Substitutions in a nanobody against SdhE

The surface this nanobody covers on SdhE, an FAD assembly factor from Alphaproteobacteria, is made of helices and their adjoining loops. An arginine-rich helix lies on one side, and a mixture of acidic, polar and hydrophobic residues on the other. All structures and outcomes here are computed predictions, and none comes from an experiment.

The target sequence is: MDYEQRRKRALWRAGHRGTRELDLLMSQFVRDFLPSDAAAGDADALERMSQIEQLQAVNDPDVQEWLQRPDSIPAELPEPLLSALRSFEYRL

The starting binder is: DVQLVESGGGLVQPGGSLRLSCAYSGSSFSNYIIDWYRQAPGKERELVAGIGKSFINYADSTNYADSVKGRFTISRDSAKNTVYLQMNSLKPEDTAVYYCNAVNLRVPGSEDYWGQGTQVTVSS

Predicted complex (target, then binder):
Amino acid sequence: MDYEQRRKRALWRAGHRGTRELDLLMSQFVRDFLPSDAAAGDADALERMSQIEQLQAVNDPDVQEWLQRPDSIPAELPEPLLSALRSFEYRL
Amino acid sequence: DVQLVESGGGLVQPGGSLRLSCAYSGSSFSNYIIDWYRQAPGKERELVAGIGKSFINYADSTNYADSVKGRFTISRDSAKNTVYLQMNSLKPEDTAVYYCNAVNLRVPGSEDYWGQGTQVTVSS
Repeated sequence: MDYEQRRKRALWRAGHRGTRELDLLMSQFVRDFLPSDAAAGDADALERMSQIEQLQAVNDPDVQEWLQRPDSIPAELPEPLLSALRSFEYRL
Repeated sequence: DVQLVESGGGLVQPGGSLRLSCAYSGSSFSNYIIDWYRQAPGKERELVAGIGKSFINYADSTNYADSVKGRFTISRDSAKNTVYLQMNSLKPEDTAVYYCNAVNLRVPGSEDYWGQGTQVTVSS
């Protein structure tokens, strides 16, 4: 799959998790973290995509806690994902 | 090298059940997100359900399309390198070829792996 197809899938997964609250949180985070219309071979966009795919394998209770409590986020997560999660602010 | 083989499809009456299997013949299955897609005649292939395993605590993460939520259950048997899709309360609109897909979480930018598909037909 190319980048745009993978981005659409990532947005689908973000919106189809276990609760409405987590769907909203993850959808906004993924939309902000993954650039749209990335050029072919954009290494930064591809690395961000790989990090989102790893994040989306994490179970709902852990992800929900991380998005709501930045101090609970494991320090072992790679950049730029770690900083983005720690600074994430949900907007209505 | 990864090979995915779907099985468990067939003909079933409305309201019936089937269990699809996606068997994996490569390295550790825990490094992958496994998705089920389906494609009805004349329609685009669509995501139905997905399962991932957290690299932190090994808990499963699942996703379902709204049209199947509450009727289908995706699960993993790591000892058998197999993902299952339990399909209950089947409807004629569930008729499709069902494909499993694997995304490798350890190799960024790698191509997806696809099975060859299994036919599910829900008819009187």

Numbering runs sequentially along each chain and follows no antibody scheme. At the start, the binder's CDR1 loop meets target R13 and A57, its CDR2 lies along Q54 to W66, and its CDR3 reaches M1, R9 and S50 to Q54. Each round makes substitutions in the running best, initially the starting binder, and is compared with it.

1. What do S54F and F55Y do together in CDR2? The pair is computed to be strongly unfavorable and is dropped. Binder S54 makes a backbone-to-backbone hydrogen bond with target A57, while F55 rests against target Q54, V58 and L77. The variant cannot be placed reliably, so its contacts are unknown. A ring at 54 may crowd the backbone pairing, or a hydroxyl at 55 may suit its hydrophobic neighbors poorly.

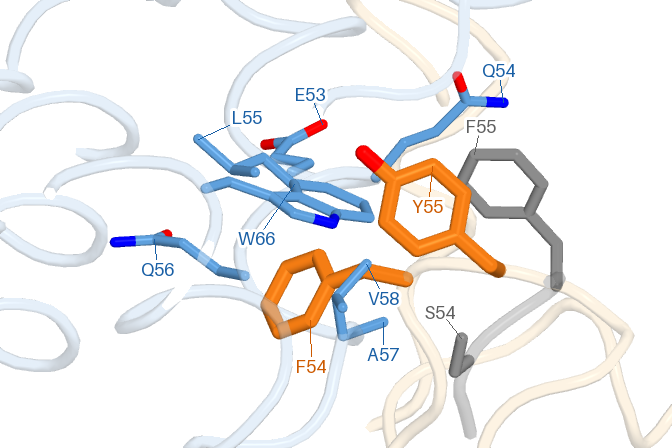
S54F and F55Y, laid onto the earlier pose near target Q54, A57 and V58, with old side chains gray, new ones orange and target residues blue. Only one of the repeated predictions is pictured each time, with dashes for its possible hydrogen bonds; the text counts only contacts that most of the models share.

2. How does D112N fare in CDR3? The modelled interface deteriorates sharply, and D112 stays. This binder aspartate touches target M1 and forms a salt bridge with R9. Asparagine keeps the size but removes the charge, and no dependable pose emerges. In this design, the negative charge probably helps hold CDR3 near the arginine-rich helix.

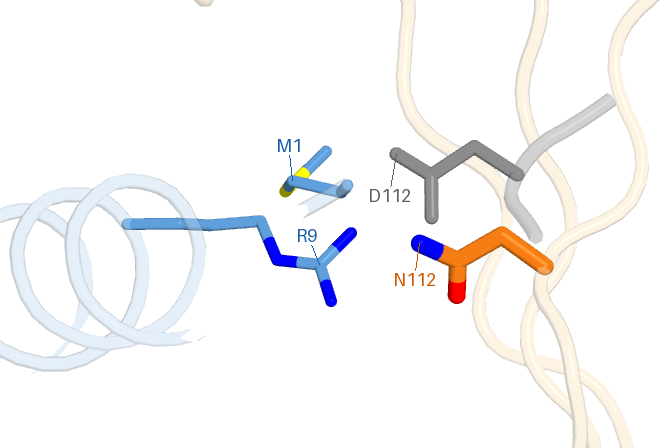
D112N beside target M1 and R9.

3. What follows from combining D35E in CDR1 with N101W in CDR3? The modelled interaction gets much weaker, so neither is kept. Binder D35 forms a salt bridge with target R13, and N101 hydrogen-bonds to target R9. The substitutions lengthen the acid and replace a small amide with a bulky ring, leaving the binder's position uncertain. Either could disturb the arginine contacts.

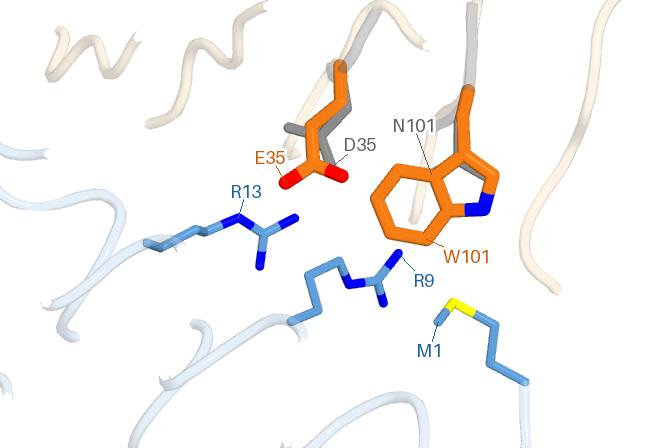
D35E and N101W, laid onto the earlier pose near target R9 and R13.

4. What does I56K do in CDR2? It is computed to be highly unfavorable and is discarded. Binder I56 lies against target W66, while the lysine variant has no trustworthy placement. Lysine can pair with aromatic rings, but here it probably makes a poor replacement for a compact hydrophobic contact.

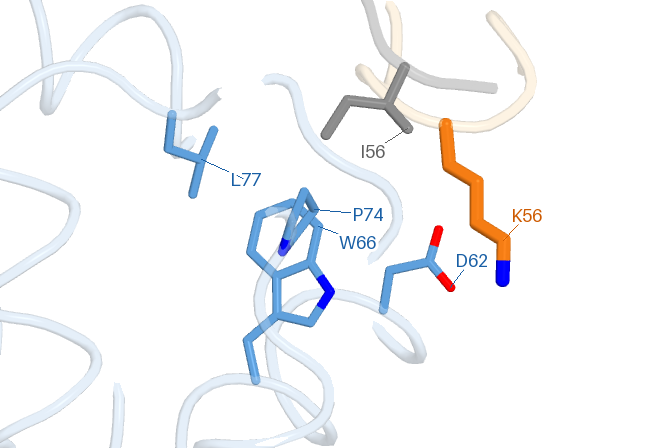
I56K among target D62, W66, P74 and L77.

5. And E111Y, in CDR3? The modelled interface deteriorates greatly, leaving the running best unchanged. Binder E111 only grazes target M1, and the variant's pose is unresolved. So slight a contact does not explain the result, although losing negative charge near a basic surface may contribute.

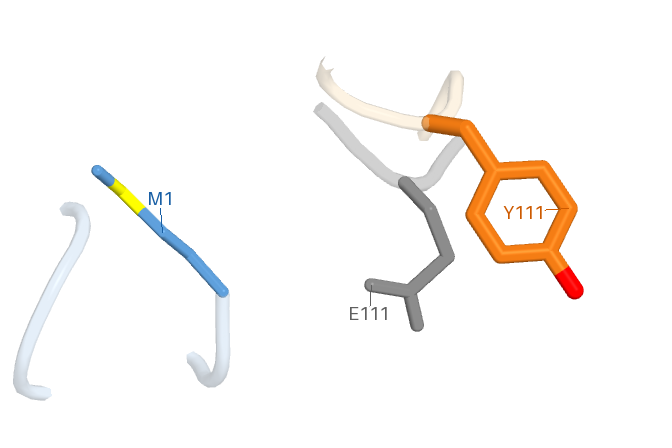
E111Y near target M1.

6. What comes of K53Y in CDR2 with V103K in CDR3? The modelled interaction gets far weaker, and both are set aside. Binder K53 brushes target A57, and V103 sits at the edge of contact with target R9, R13 and E53. No reliable complex is predicted. A lysine at 103 might be repelled by the arginines, but its effect cannot be separated from the tyrosine's.

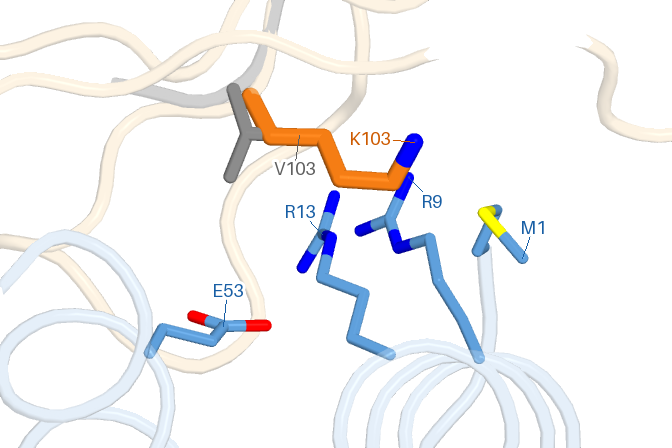
V103K, laid onto the earlier pose near target R9, R13 and E53.

7. What is the effect of D35N? This substitution is computed to be very unfavorable and is not retained. Asparagine resembles binder D35 in shape but cannot make its salt bridge with target R13, and the binder no longer has a well-defined position. The charge appears to matter.

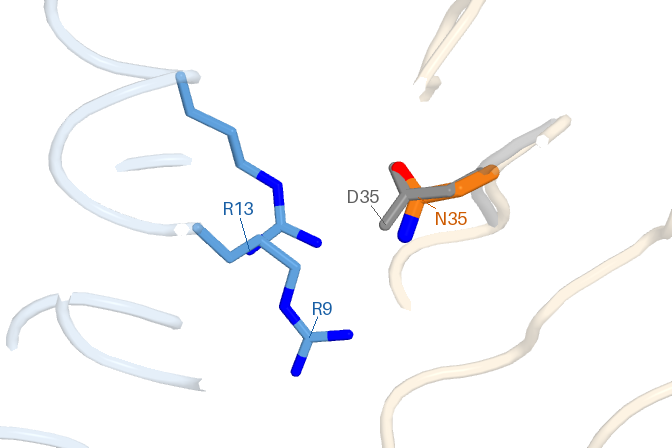
D35N, laid onto the earlier pose beside target R9 and R13.

8. What about D35E on its own? The modelled interface deteriorates severely, so D35 remains. Glutamate preserves the charge facing target R13 but adds a methylene group, and its pose is too uncertain to read. With round 7, this suggests that the site needs both the charge and the short reach of aspartate. D35E alone could also account for round 3, leaving N101W unjudged.

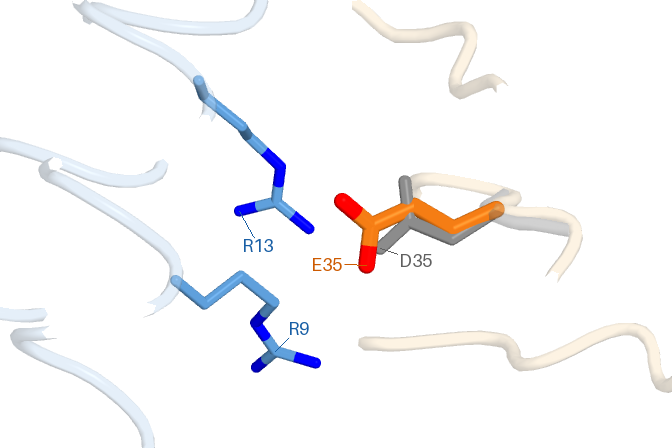
D35E, laid onto the earlier pose beside target R9 and R13.

9. How do I33K in CDR1 and K53F in CDR2 turn out? Together they are computed to be strongly unfavorable, and neither carries forward. Binder I33 nestles against target R13 and A57, while K53 scarcely reaches that alanine. The variant cannot be positioned with confidence. Positive charge next to R13 is a plausible cause, though the new ring at 53 could also be responsible.

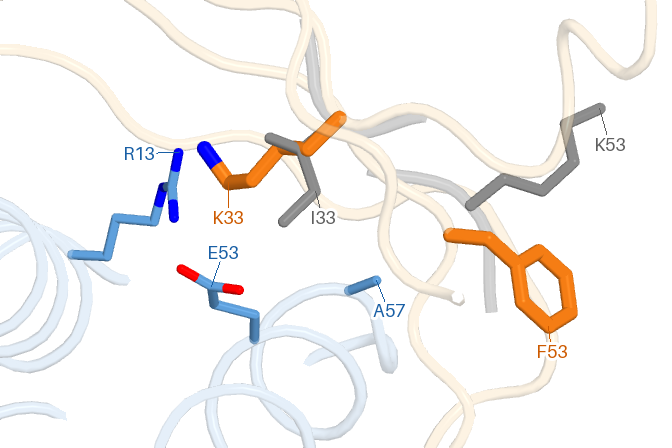
I33K and K53F, laid onto the earlier pose near target R13, E53 and A57.

10. What does V103L bring? The modelled interaction gets stronger, and this variant becomes the running best. Binder V103 only skims target R9, R13 and E53, whereas leucine settles against E53. Elsewhere, binder framework residues Y37 and W114 gain contact with target M1. The extra carbon probably fills spare room without adding charge.

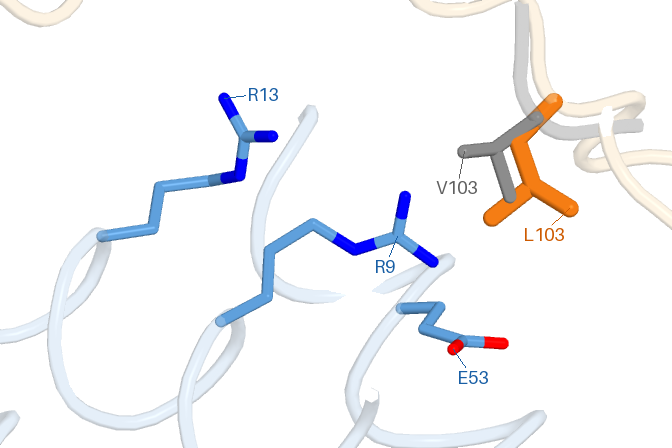
V103L among target R9, R13 and E53.

11. What happens with D35Y? The modelled interface deteriorates markedly, and the running best keeps its aspartate. The salt bridge with target R13 disappears, and binder Y35 hydrogen-bonds to the backbone of target Q56 in a different pose. Like asparagine and glutamate, tyrosine lacks the short acidic side chain that this position seems to need.

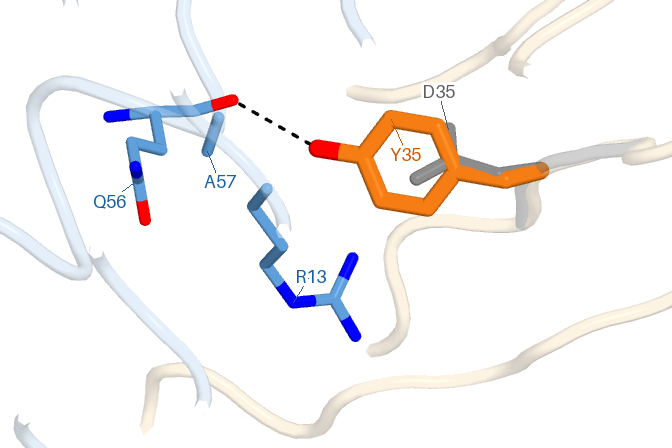
D35Y, with the old binder laid onto the new pose, near target R13, Q56 and A57.

12. How does I33W fare alongside P108T in CDR3? The pair is computed to be favorable, and both join L103 in the running best. Binder I33 now touches just target R13, while W33 spans R13 and A57. Binder P108 hardly meets target S50, while T108 hydrogen-bonds to it and lies against both S50 and L46. Binder S110 gains a backbone hydrogen bond to target R6, and Y37 leaves target M1. The broad ring and the new hydroxyl could each help, so the credit is unassigned.

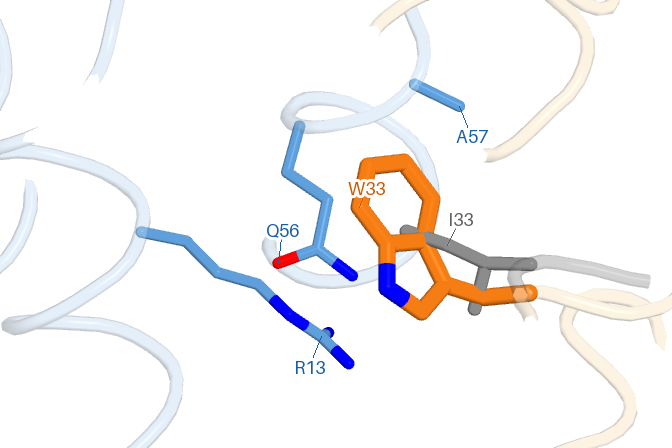
I33W beside target R13, Q56 and A57.

13. What does I56F change? The modelled interaction gets weaker, so I56 stays. The binder's phenylalanine contacts target L77, where isoleucine contacted W66. Neighboring binder F55 loses target V58 and L77, and the bond from binder S110 to target R6 goes, although binder S54 moves against target A57. The ring seems to displace its neighbor. With round 4, this suggests that position 56 wants a compact hydrophobic residue.

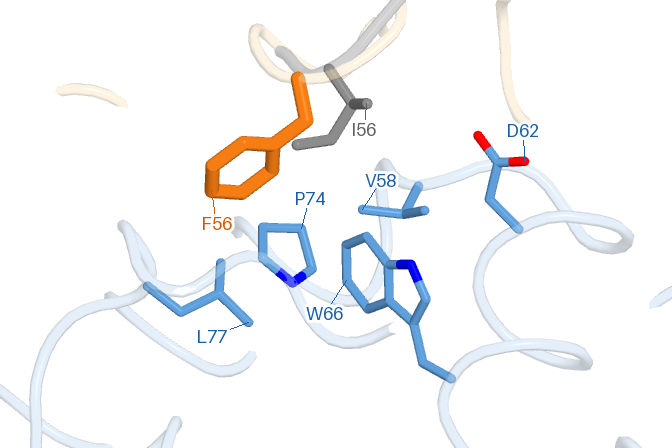
I56F among target V58, D62, W66 and L77.

14. What results from L105F in CDR3 with T108P, which restores the proline? The modelled interface improves, and this design takes over as the running best. Binder L105 leans on target E53, while F105 covers E53, Q54 and A57 and makes a backbone hydrogen bond to S50. Binder P108 rests on target E47 and S50, giving up threonine's hydrogen bond and its contact with L46. Binder W33 gains contact with target E53, including a hydrogen bond to its backbone, and Y37 returns to target M1.

There are losses too: binder N57's hydrogen bond to target D62, L103's contact with target E53, and D112's salt bridge with target R9. That bridge is therefore dispensable in this setting. Broader coverage of the helix may outweigh the losses, but neither substitution is tested alone.

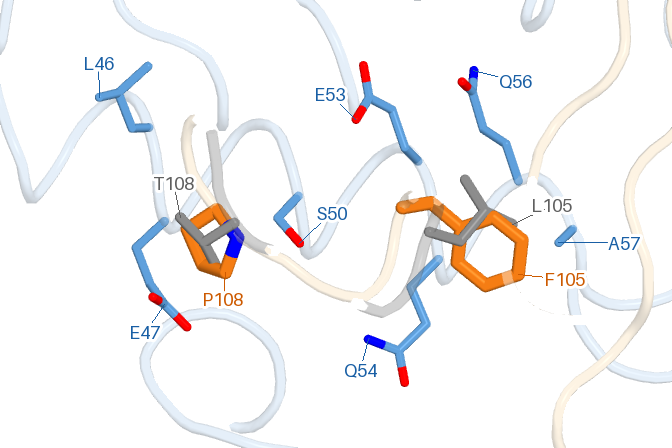
L105F and T108P along target E47, S50, E53, Q54 and A57.

15. What do N57Y in CDR2 and S110Y in CDR3 do? They are computed to be highly unfavorable together and are dropped. Binder N57 hydrogen-bonds to target N59, whereas Y57 lies against target V58, D62 and W66. Binder S110's backbone bond to target R6 gives way to a faint touch from Y110. Binder L103 and D112 recover their lost contacts, but Y37 loses target M1 and a hydrogen bond to R9, and binder S54 loses its backbone pairing with target A57. The added bulk may shift the binder out of register.

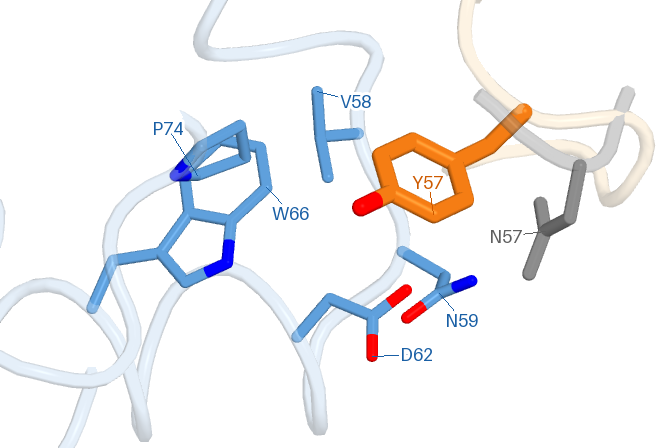
N57Y near target V58, N59, D62 and W66.

16. What is the result of W33I with F105I? The modelled interaction gets weaker, and both rings are retained. Binder W33 covers target R13, E53, Q56 and A57, while I33 keeps only R13 and loses the hydrogen bond to E53's backbone. Binder I105 adds a backbone bond to target Q54 but no longer reaches A57. Binder N57 and N63 gain hydrogen bonds to target D62 and R13, respectively, while Y37 and W114 lose target M1 and Y37 loses R9. The new bonds apparently cannot make up for the lost coverage, though the share of each substitution is unknown.

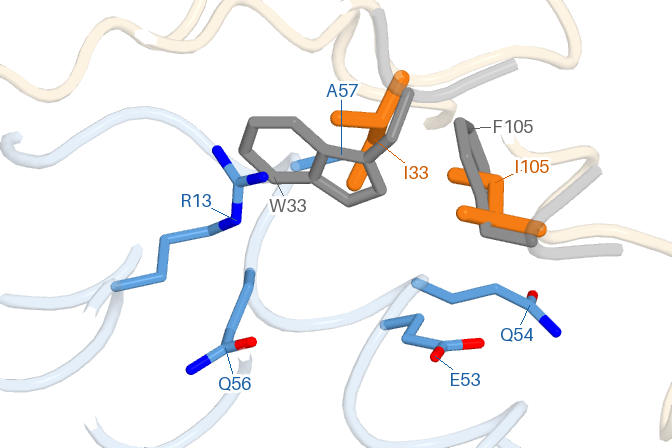
W33I and F105I near target R13, E53, Q54, Q56 and A57.

17. How does P108F turn out? The modelled interface deteriorates, and proline stays. Binder P108 contacts target E47 and S50, whereas F108 contacts L46 and E47. Binder N57 regains its bond to target D62, but F105 loses its backbone bond to target S50. The larger side chain may hold the loop away from S50, which both proline and threonine reach.

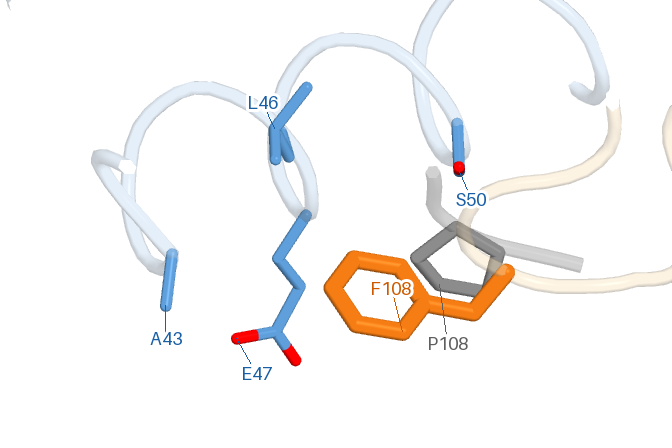
P108F beside target L46, E47 and S50.

18. What follows from P108S with D112V? The modelled interaction gets much weaker, and the running best stands. Binder P108 sits against target E47 and S50, while D112 touches target M1 and hydrogen-bonds to its backbone. No credible pose is found for the variant. Serine may loosen the loop, and valine removes an acid, as asparagine did in round 2, so either could be the cause.

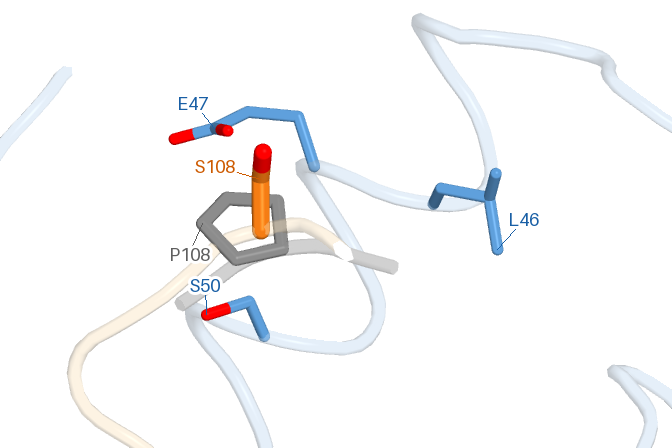
P108S near target L46, E47 and S50.

The best design overall comes from round 14 and carries I33W, V103L and L105F. Its modelled interaction is far stronger than that of the starting binder, and its interface is predicted with confidence.

Its sequence is: DVQLVESGGGLVQPGGSLRLSCAYSGSSFSNYWIDWYRQAPGKERELVAGIGKSFINYADSTNYADSVKGRFTISRDSAKNTVYLQMNSLKPEDTAVYYCNALNFRVPGSEDYWGQGTQVTVSS

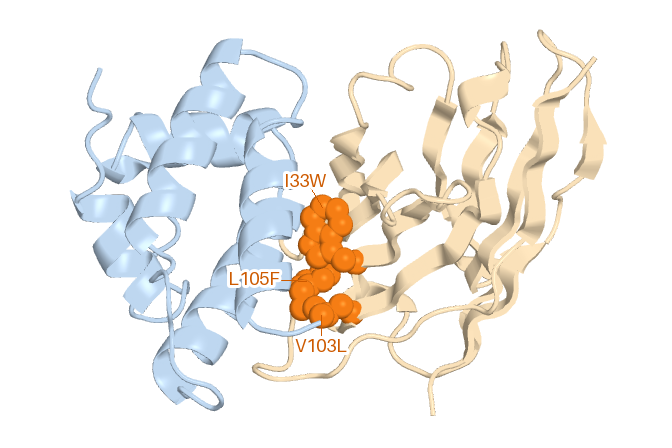
The whole final complex, with the target pale blue, the binder pale orange and side chains that differ from the start as orange spheres.

What does this target want from a binder? Facing the arginines, the predictions favor a short acid: binder D35 ends up forming salt bridges with both target R9 and R13, and every replacement tried is unfavorable. Binder Y37 and N101 add hydrogen bonds to R9, while framework L47 and N63 cover target W12. They also favor keeping binder D112, which joins Y37 and W114 around target M1, and the nearby acid E111.

Over the target's S50 to A57 stretch, the predictions favor broad rings, with binder W33 and F105 working as a pair. They favor leucine at binder position 103, which ends up against target R6, and a small residue such as proline at 108 beside target S50. In CDR2, the favored arrangement has binder S54 paired with the backbone of target A57, F55 against target V58 and L77, and compact I56 against target W66.

The predictions disfavor removing the binder's acids, lengthening D35, putting lysine at 56, or putting phenylalanine at 56 or 108. Lysine at 33 or 103 and rings at 53, 54, 57, 101 or 110 also call for caution, though these appear only in unfavorable pairs.